# Mutations in a minibinder against a DUF2726 domain-containing protein

The target is a DUF2726 domain-containing protein from Sphingomonadales.

Target sequence: MQGQFSSRALLNKSEAILFSALDKAVIARNPDWQVMAQVSLGEFLASPDKDAYFAVNSKRVDFALMDEHCRVVHAIEYQGTGHHQGSAAARDAVKKEALRKAGIGYHEVVAGHTTPSELRALVEKLVPAG

Starting binder sequence: MTLQEEGRRFFRLIIVAQLEFRKSRLKRLAEKNGIEFDSDRLDRLLKRLQELAESEDASDEEFTEGHRDVVRELRRKREEIERERRRRRRR

All structures and outcomes described here are computed, and none is an experimental measurement.

## 1. Positions 22 and 63

The first variant carries R to H at position 22 and F to Q at position 63. The predicted verdict is a greatly impaired binder, and the starting design remains the running best. Binder R22 and F63 originally rest against target I27 and C70, respectively. The variant cannot be placed reliably, so neither mutation can be singled out.

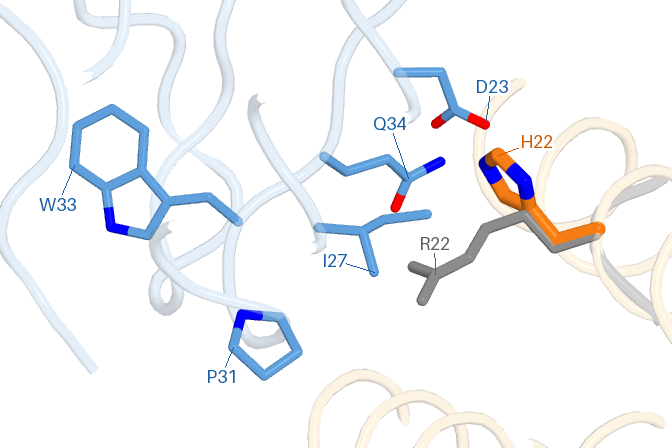
R to H at position 22, overlaid on the earlier pose near target D23, I27, P31 and Q34, with the old side chain gray, the new one orange and target residues blue. Only one of the repeated predictions is pictured each time, with dashes for its possible hydrogen bonds; the text goes by what most predictions agree on, which may be fewer bonds.

## 2. Position 14

Introduced into this binder, I to M at position 14 is a predicted improvement for binding and becomes the running best. The longer, flexible side chain trades target M36 for V39. Binder Q18 gains contacts with target F19 and Q34, while binder R72 loses its salt bridge to target D32. Which shift accounts for the gain is unclear.

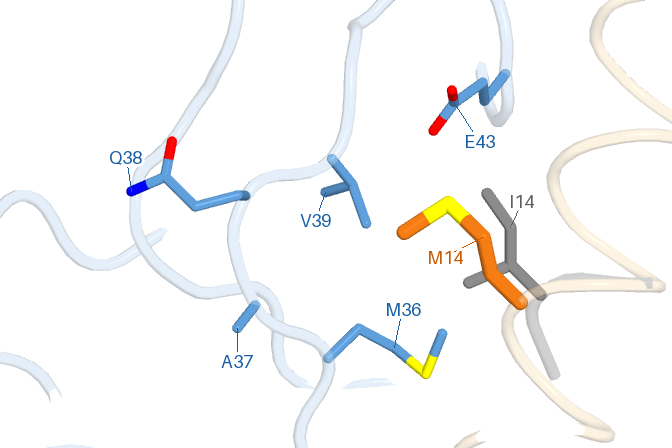
I to M at position 14, beside target M36, V39 and E43.

## 3. Positions 4, 22 and 71

Together, Q to Y at position 4, R to V at position 22 and V to I at position 71 sharply decrease predicted affinity. Binder Y4 loses the hydrogen bond to the target S47 backbone and the contact with Y53. Binder V22 moves from target I27 to F19 and D23, and I71 meets target P31 and Q34. Binder L3 also loses target F54, and F11 loses F44 and V72, suggesting that the start of helix 1 loosens.

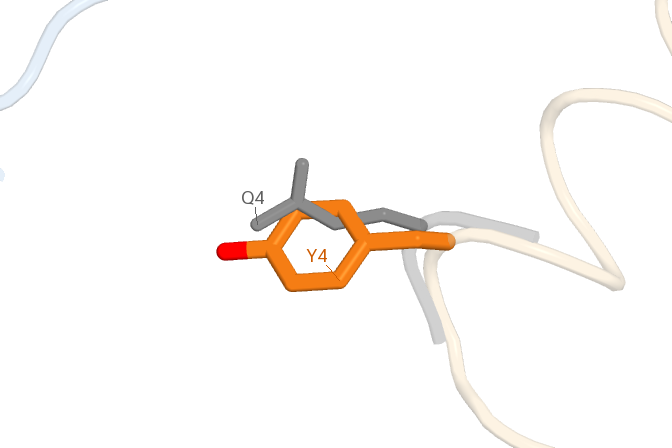
Q to Y at position 4, with the old binder overlaid on the new pose and no target residue close enough to draw.

## 4. Position 75

Introducing R to K at position 75 is expected to leave binding intact, and the running best stands. Both long, positively charged side chains lie against target P31, so the guanidinium group seems dispensable. Binder Q18 loses target F19 without evident cost.

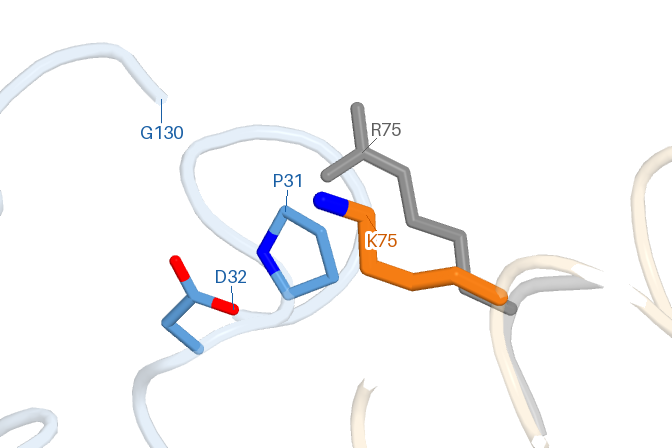
R to K at position 75, near target P31, D32 and G130.

## 5. Positions 71 and 75

With V to Y at position 71 and R to F at position 75, the binder is predicted to hold the target far less tightly. Previously, binder V71 grazes target P31 and D32, and R75 contacts P31. No dependable pose emerges, possibly because two rigid rings crowd this target loop.

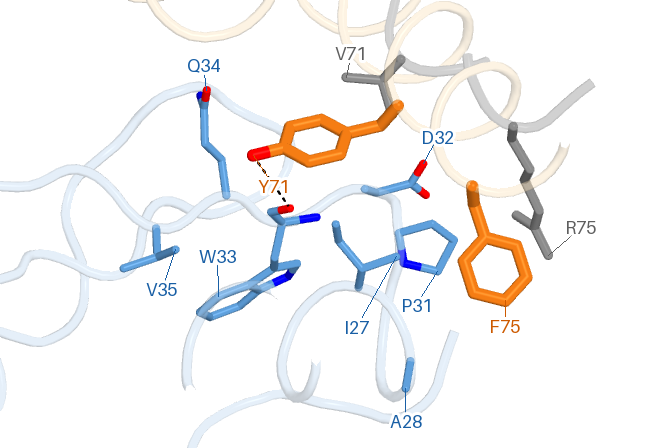
V to Y at position 71 and R to F at position 75, near target P31, D32, W33 and Q34.

## 6. Positions 22 and 63

For R to W at position 22 with F to T at position 63, the computed verdict is a severely impaired binder. The residues touching target I27 and C70 are both replaced, and the binding mode becomes uncertain. As in variant 1, either mutation could be responsible.

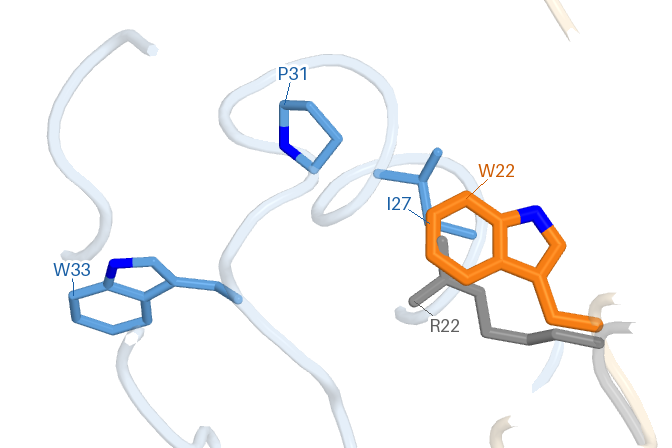
R to W at position 22, near target I27, P31 and W33.

## 7. Position 29

The mutation L to E at position 29 is a neutral change for predicted binding and is not retained. Neither residue touches the target consistently, which probably explains why the added charge is tolerated.

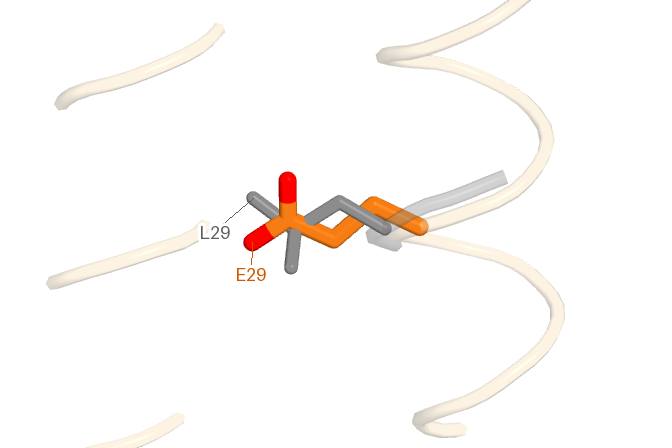
L to E at position 29, with no target residue near enough to show.

## 8. Positions 7, 14 and 67

Combined, G to Y at position 7, M to N at position 14 and H to Q at position 67 decrease modelled affinity. Binder Y7 spreads over target S40, G42, E43 and N57, where glycine only brushes G42 and E43. Binder N14 exchanges target V39 for M36 and a hydrogen bond to E43. Binder Q67 keeps target C70 but loses M66 and the hydrogen bond to Q34, while binder Q18 loses target F19 and Q34. The new contacts apparently fail to offset the losses.

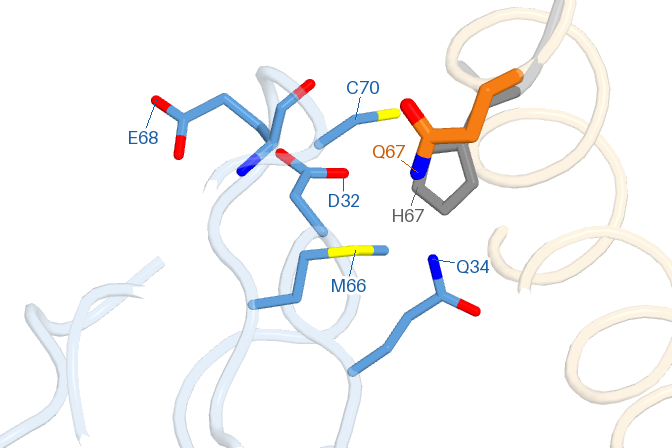
H to Q at position 67, near target Q34, M66 and C70.

## 9. Position 8

Introducing R to Y at position 8 is predicted to lower binding greatly. Binder R8 only skims target E43, Y8 skims G42 and E43, and binder M14 loses target V39. Removing a positive charge near E43 may matter, but these marginal contacts do not explain so large a drop.

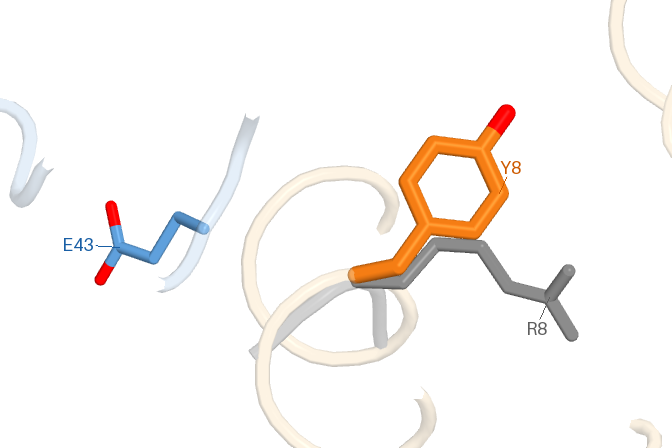
R to Y at position 8, beside target E43.

## 10. Positions 4 and 15

Q to K at position 4 with I to P at position 15 leaves predicted binding much weaker. Binder Q4 normally engages target S47 and Y53, and I15 nestles against M36, M66 and C70. The variant has no trustworthy pose. Proline lacks a backbone NH and could distort helix 1, although its effect is not isolated.

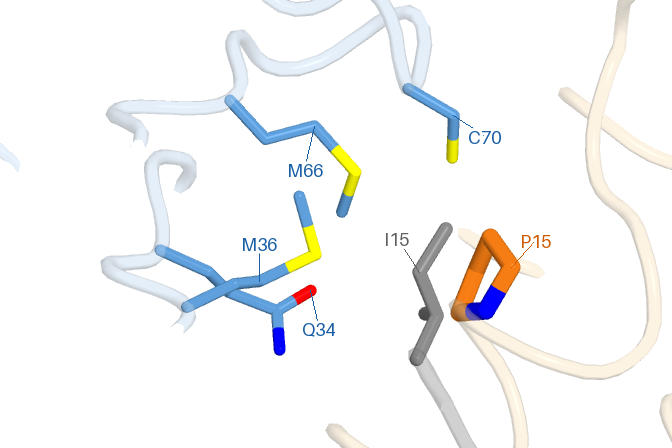
I to P at position 15, near target Q34, M36, M66 and C70.

## 11. Positions 15 and 64

For I to H at position 15 with T to Y at position 64, the modelled verdict is a heavily impaired binder. Its placement is unresolved. A polar ring may suit the greasy target M36 and M66 patch poorly, and tyrosine may disrupt the hydrogen bond from binder T64 to the target H69 backbone.

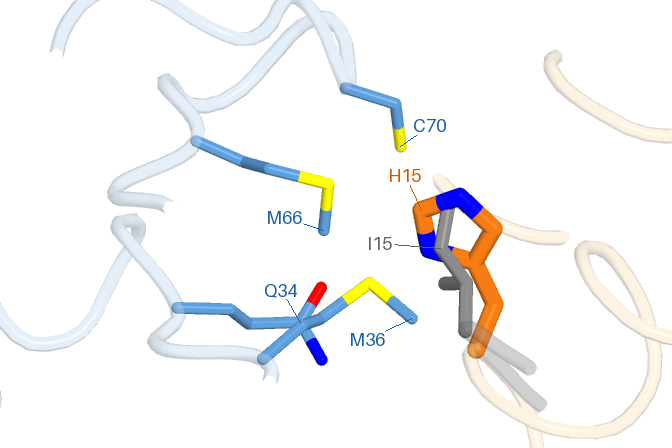
I to H at position 15, facing target M36, M66 and C70.

## 12. Position 15

Introduced alone, I to V at position 15 is a predicted setback for binding. Binder V15 keeps target M36 and M66 and forms a backbone hydrogen bond to Q34, but no longer reaches C70. Valine is one carbon smaller and probably underfills this nonpolar site.

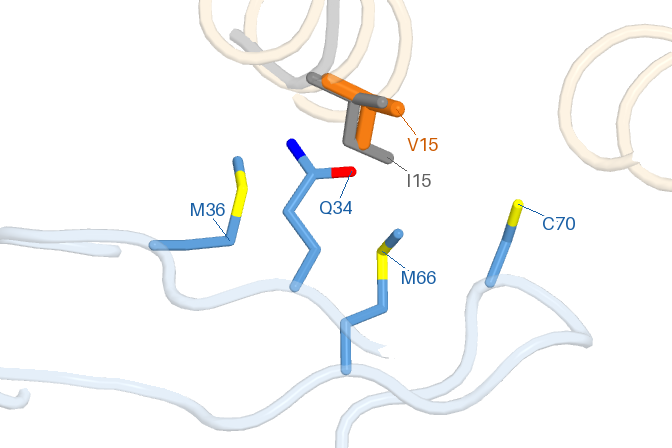
I to V at position 15, beside target Q34, M36, M66 and C70.

## 13. Positions 7, 15 and 25

Jointly, G to K at position 7, I to M at position 15 and R to M at position 25 strongly decrease computed affinity. Lysine adds bulk near target G42 and E43, and binder M15 changes the shape offered to target M36, M66 and C70. Binder M25 cannot form the salt bridge to target D23, though it removes a like charge near K24. Without a credible pose, the cause stays open.

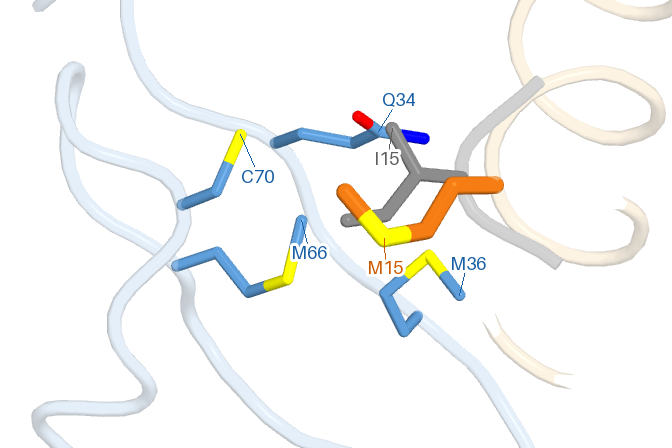
I to M at position 15, near target M36, M66 and C70.

## 14. Positions 8 and 67

Introducing R to K at position 8 and H to Y at position 67 is predicted to raise binding greatly, and both enter the running best. Binder K8 stays positive and peripheral, near target G42 and E43. Binder Y67 keeps target M66 and C70, adds E68, and hydrogen bonds to the D32 backbone instead of Q34. Binder R22 gains a hydrogen bond to the target P31 backbone, and V71 settles against D32. The longer reach of tyrosine is a plausible explanation, but neither mutation is tested alone.

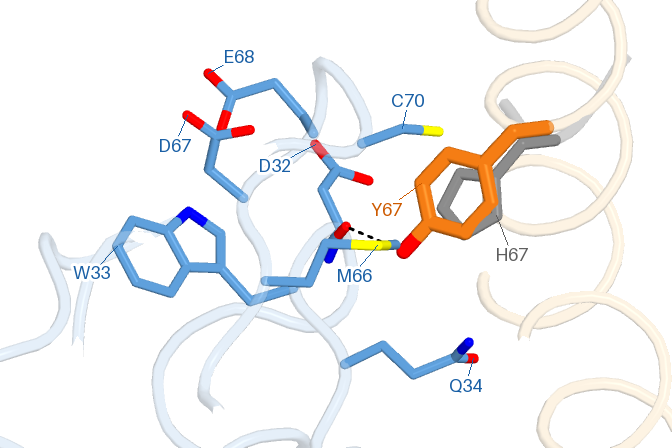
H to Y at position 67, among target D32, Q34, M66, E68 and C70.

## 15. Positions 4, 11 and 22

With Q to H at position 4, F to H at position 11 and R to Y at position 22, the binder is expected to bind far less tightly. No convincing pose is found. Binder F11 ordinarily contacts target M36, V39, E43, F44, M66 and V72, a largely hydrophobic pocket that may disfavor histidine. The hydrogen bonds from binder Q4 and R22 to the target backbone are also at stake.

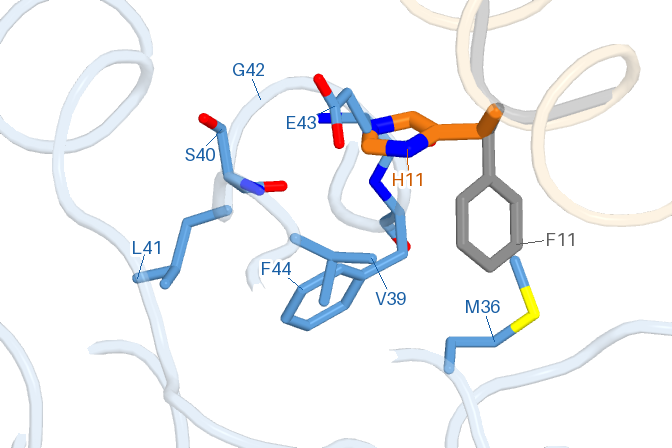
F to H at position 11, overlaid on the earlier pose near target M36, V39, E43 and F44.

## 16. Position 21

For F to G at position 21, the predicted verdict is an equivalent binder, and the mutation is not kept. The ring's contact with target F19 disappears, as does a backbone hydrogen bond from binder I15 to target Q34. Both seem expendable here.

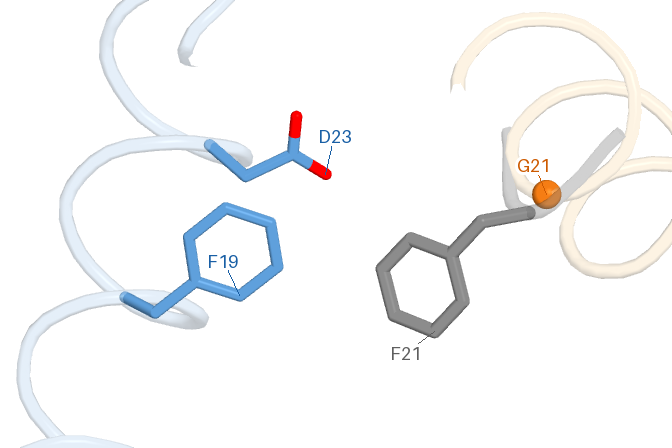
F to G at position 21, near target F19 and D23.

## 17. Positions 3, 10 and 81

Together, L to P at position 3, F to T at position 10 and I to V at position 81 are a predicted improvement for binding, and all join the running best. Binder P3 contacts target F54 where leucine touches Y53, and proline is generally tolerated at the start of a helix. Binder T10 keeps target E43, possibly a better partner for a small polar residue. Position 81 remains off the interface, and binder R22 gains a hydrogen bond to target Q34. Individual contributions cannot be separated.

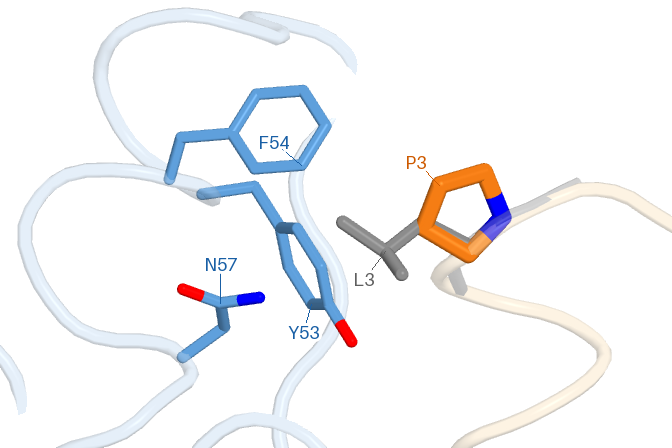
L to P at position 3, near target Y53, F54 and N57.

## 18. Positions 21 and 22

Within the binder, F to L at position 21 with R to Y at position 22 decreases predicted affinity. Binder L21 makes no lasting contact. Binder Y22 touches target D23, I27 and Q34 and hydrogen bonds to D23, but lacks arginine's bonds to Q34 and the P31 and W33 backbone. Binder Q18 gains hydrogen bonds, while M14 loses target V39 and I15 loses M36. Because position 21 tolerates glycine, losing R22 is the likelier cause.

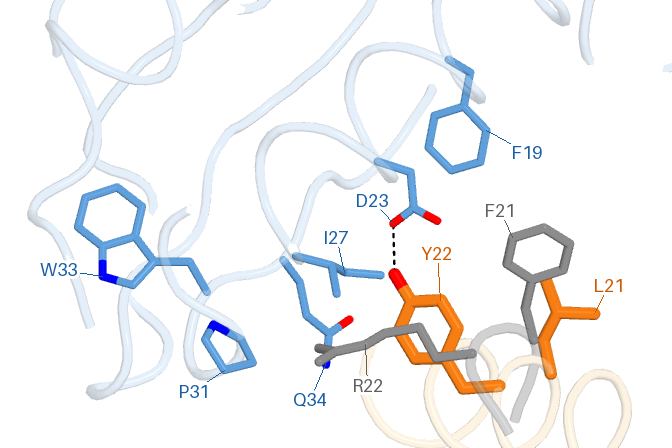
F to L at position 21 and R to Y at position 22, near target D23, I27, P31, W33 and Q34.

## 19. Position 14

Introducing M to V at position 14 is expected to leave binding about the same, so methionine stays. Binder V14 contacts target M36 instead of V39, and binder T64 loses its hydrogen bond to the target H69 backbone. The starting isoleucine also touches M36, so reaching V39 does not by itself explain variant 2.

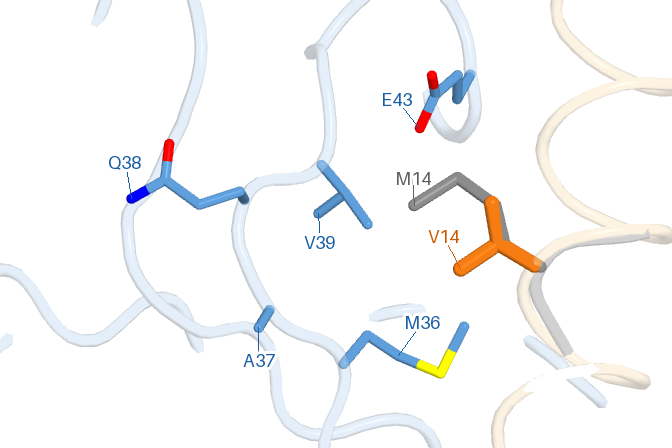
M to V at position 14, beside target M36, V39 and E43.

## Final design and target preferences

The overall best is variant 17, which carries the mutations of variants 2, 14 and 17. It is predicted to bind far better than the starting design, with a confidently modelled interface.

Final binder sequence: MTPQEEGKRTFRLMIVAQLEFRKSRLKRLAEKNGIEFDSDRLDRLLKRLQELAESEDASDEEFTEGYRDVVRELRRKREEVERERRRRRRR

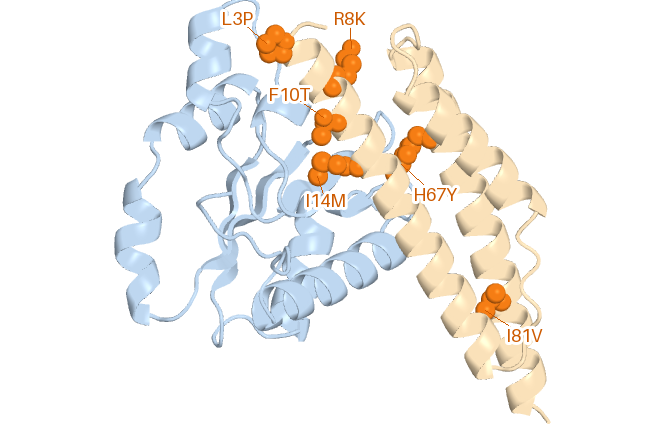
The whole final complex, with the target pale blue, the binder pale orange and side chains that differ from the start as orange spheres.

The predictions favor a hydrophobic center on helix 1, with binder F11 and I15 covering target M36 and M66 and reaching F44, V72 and C70. Isoleucine is preferred to valine at position 15, while methionine and valine both serve at position 14. On helix 3, the best design places binder F63 and Y67 against target C70, with the tyrosine also bonding to the D32 backbone.

Around this center, the models favor polar side chains: binder Q4 for the target S47 backbone, R22 for Q34 and the P31 and W33 backbone, and R25 for D23. Much of this evidence comes from combined mutations. Lysine or arginine suits binder positions 8 and 75, and positions 21 and 29 tolerate the single mutations tried.

The predictions argue against tyrosine at position 8 and, less directly, against replacing R22, putting proline or histidine in the hydrophobic center, or pairing aromatic rings at positions 71 and 75.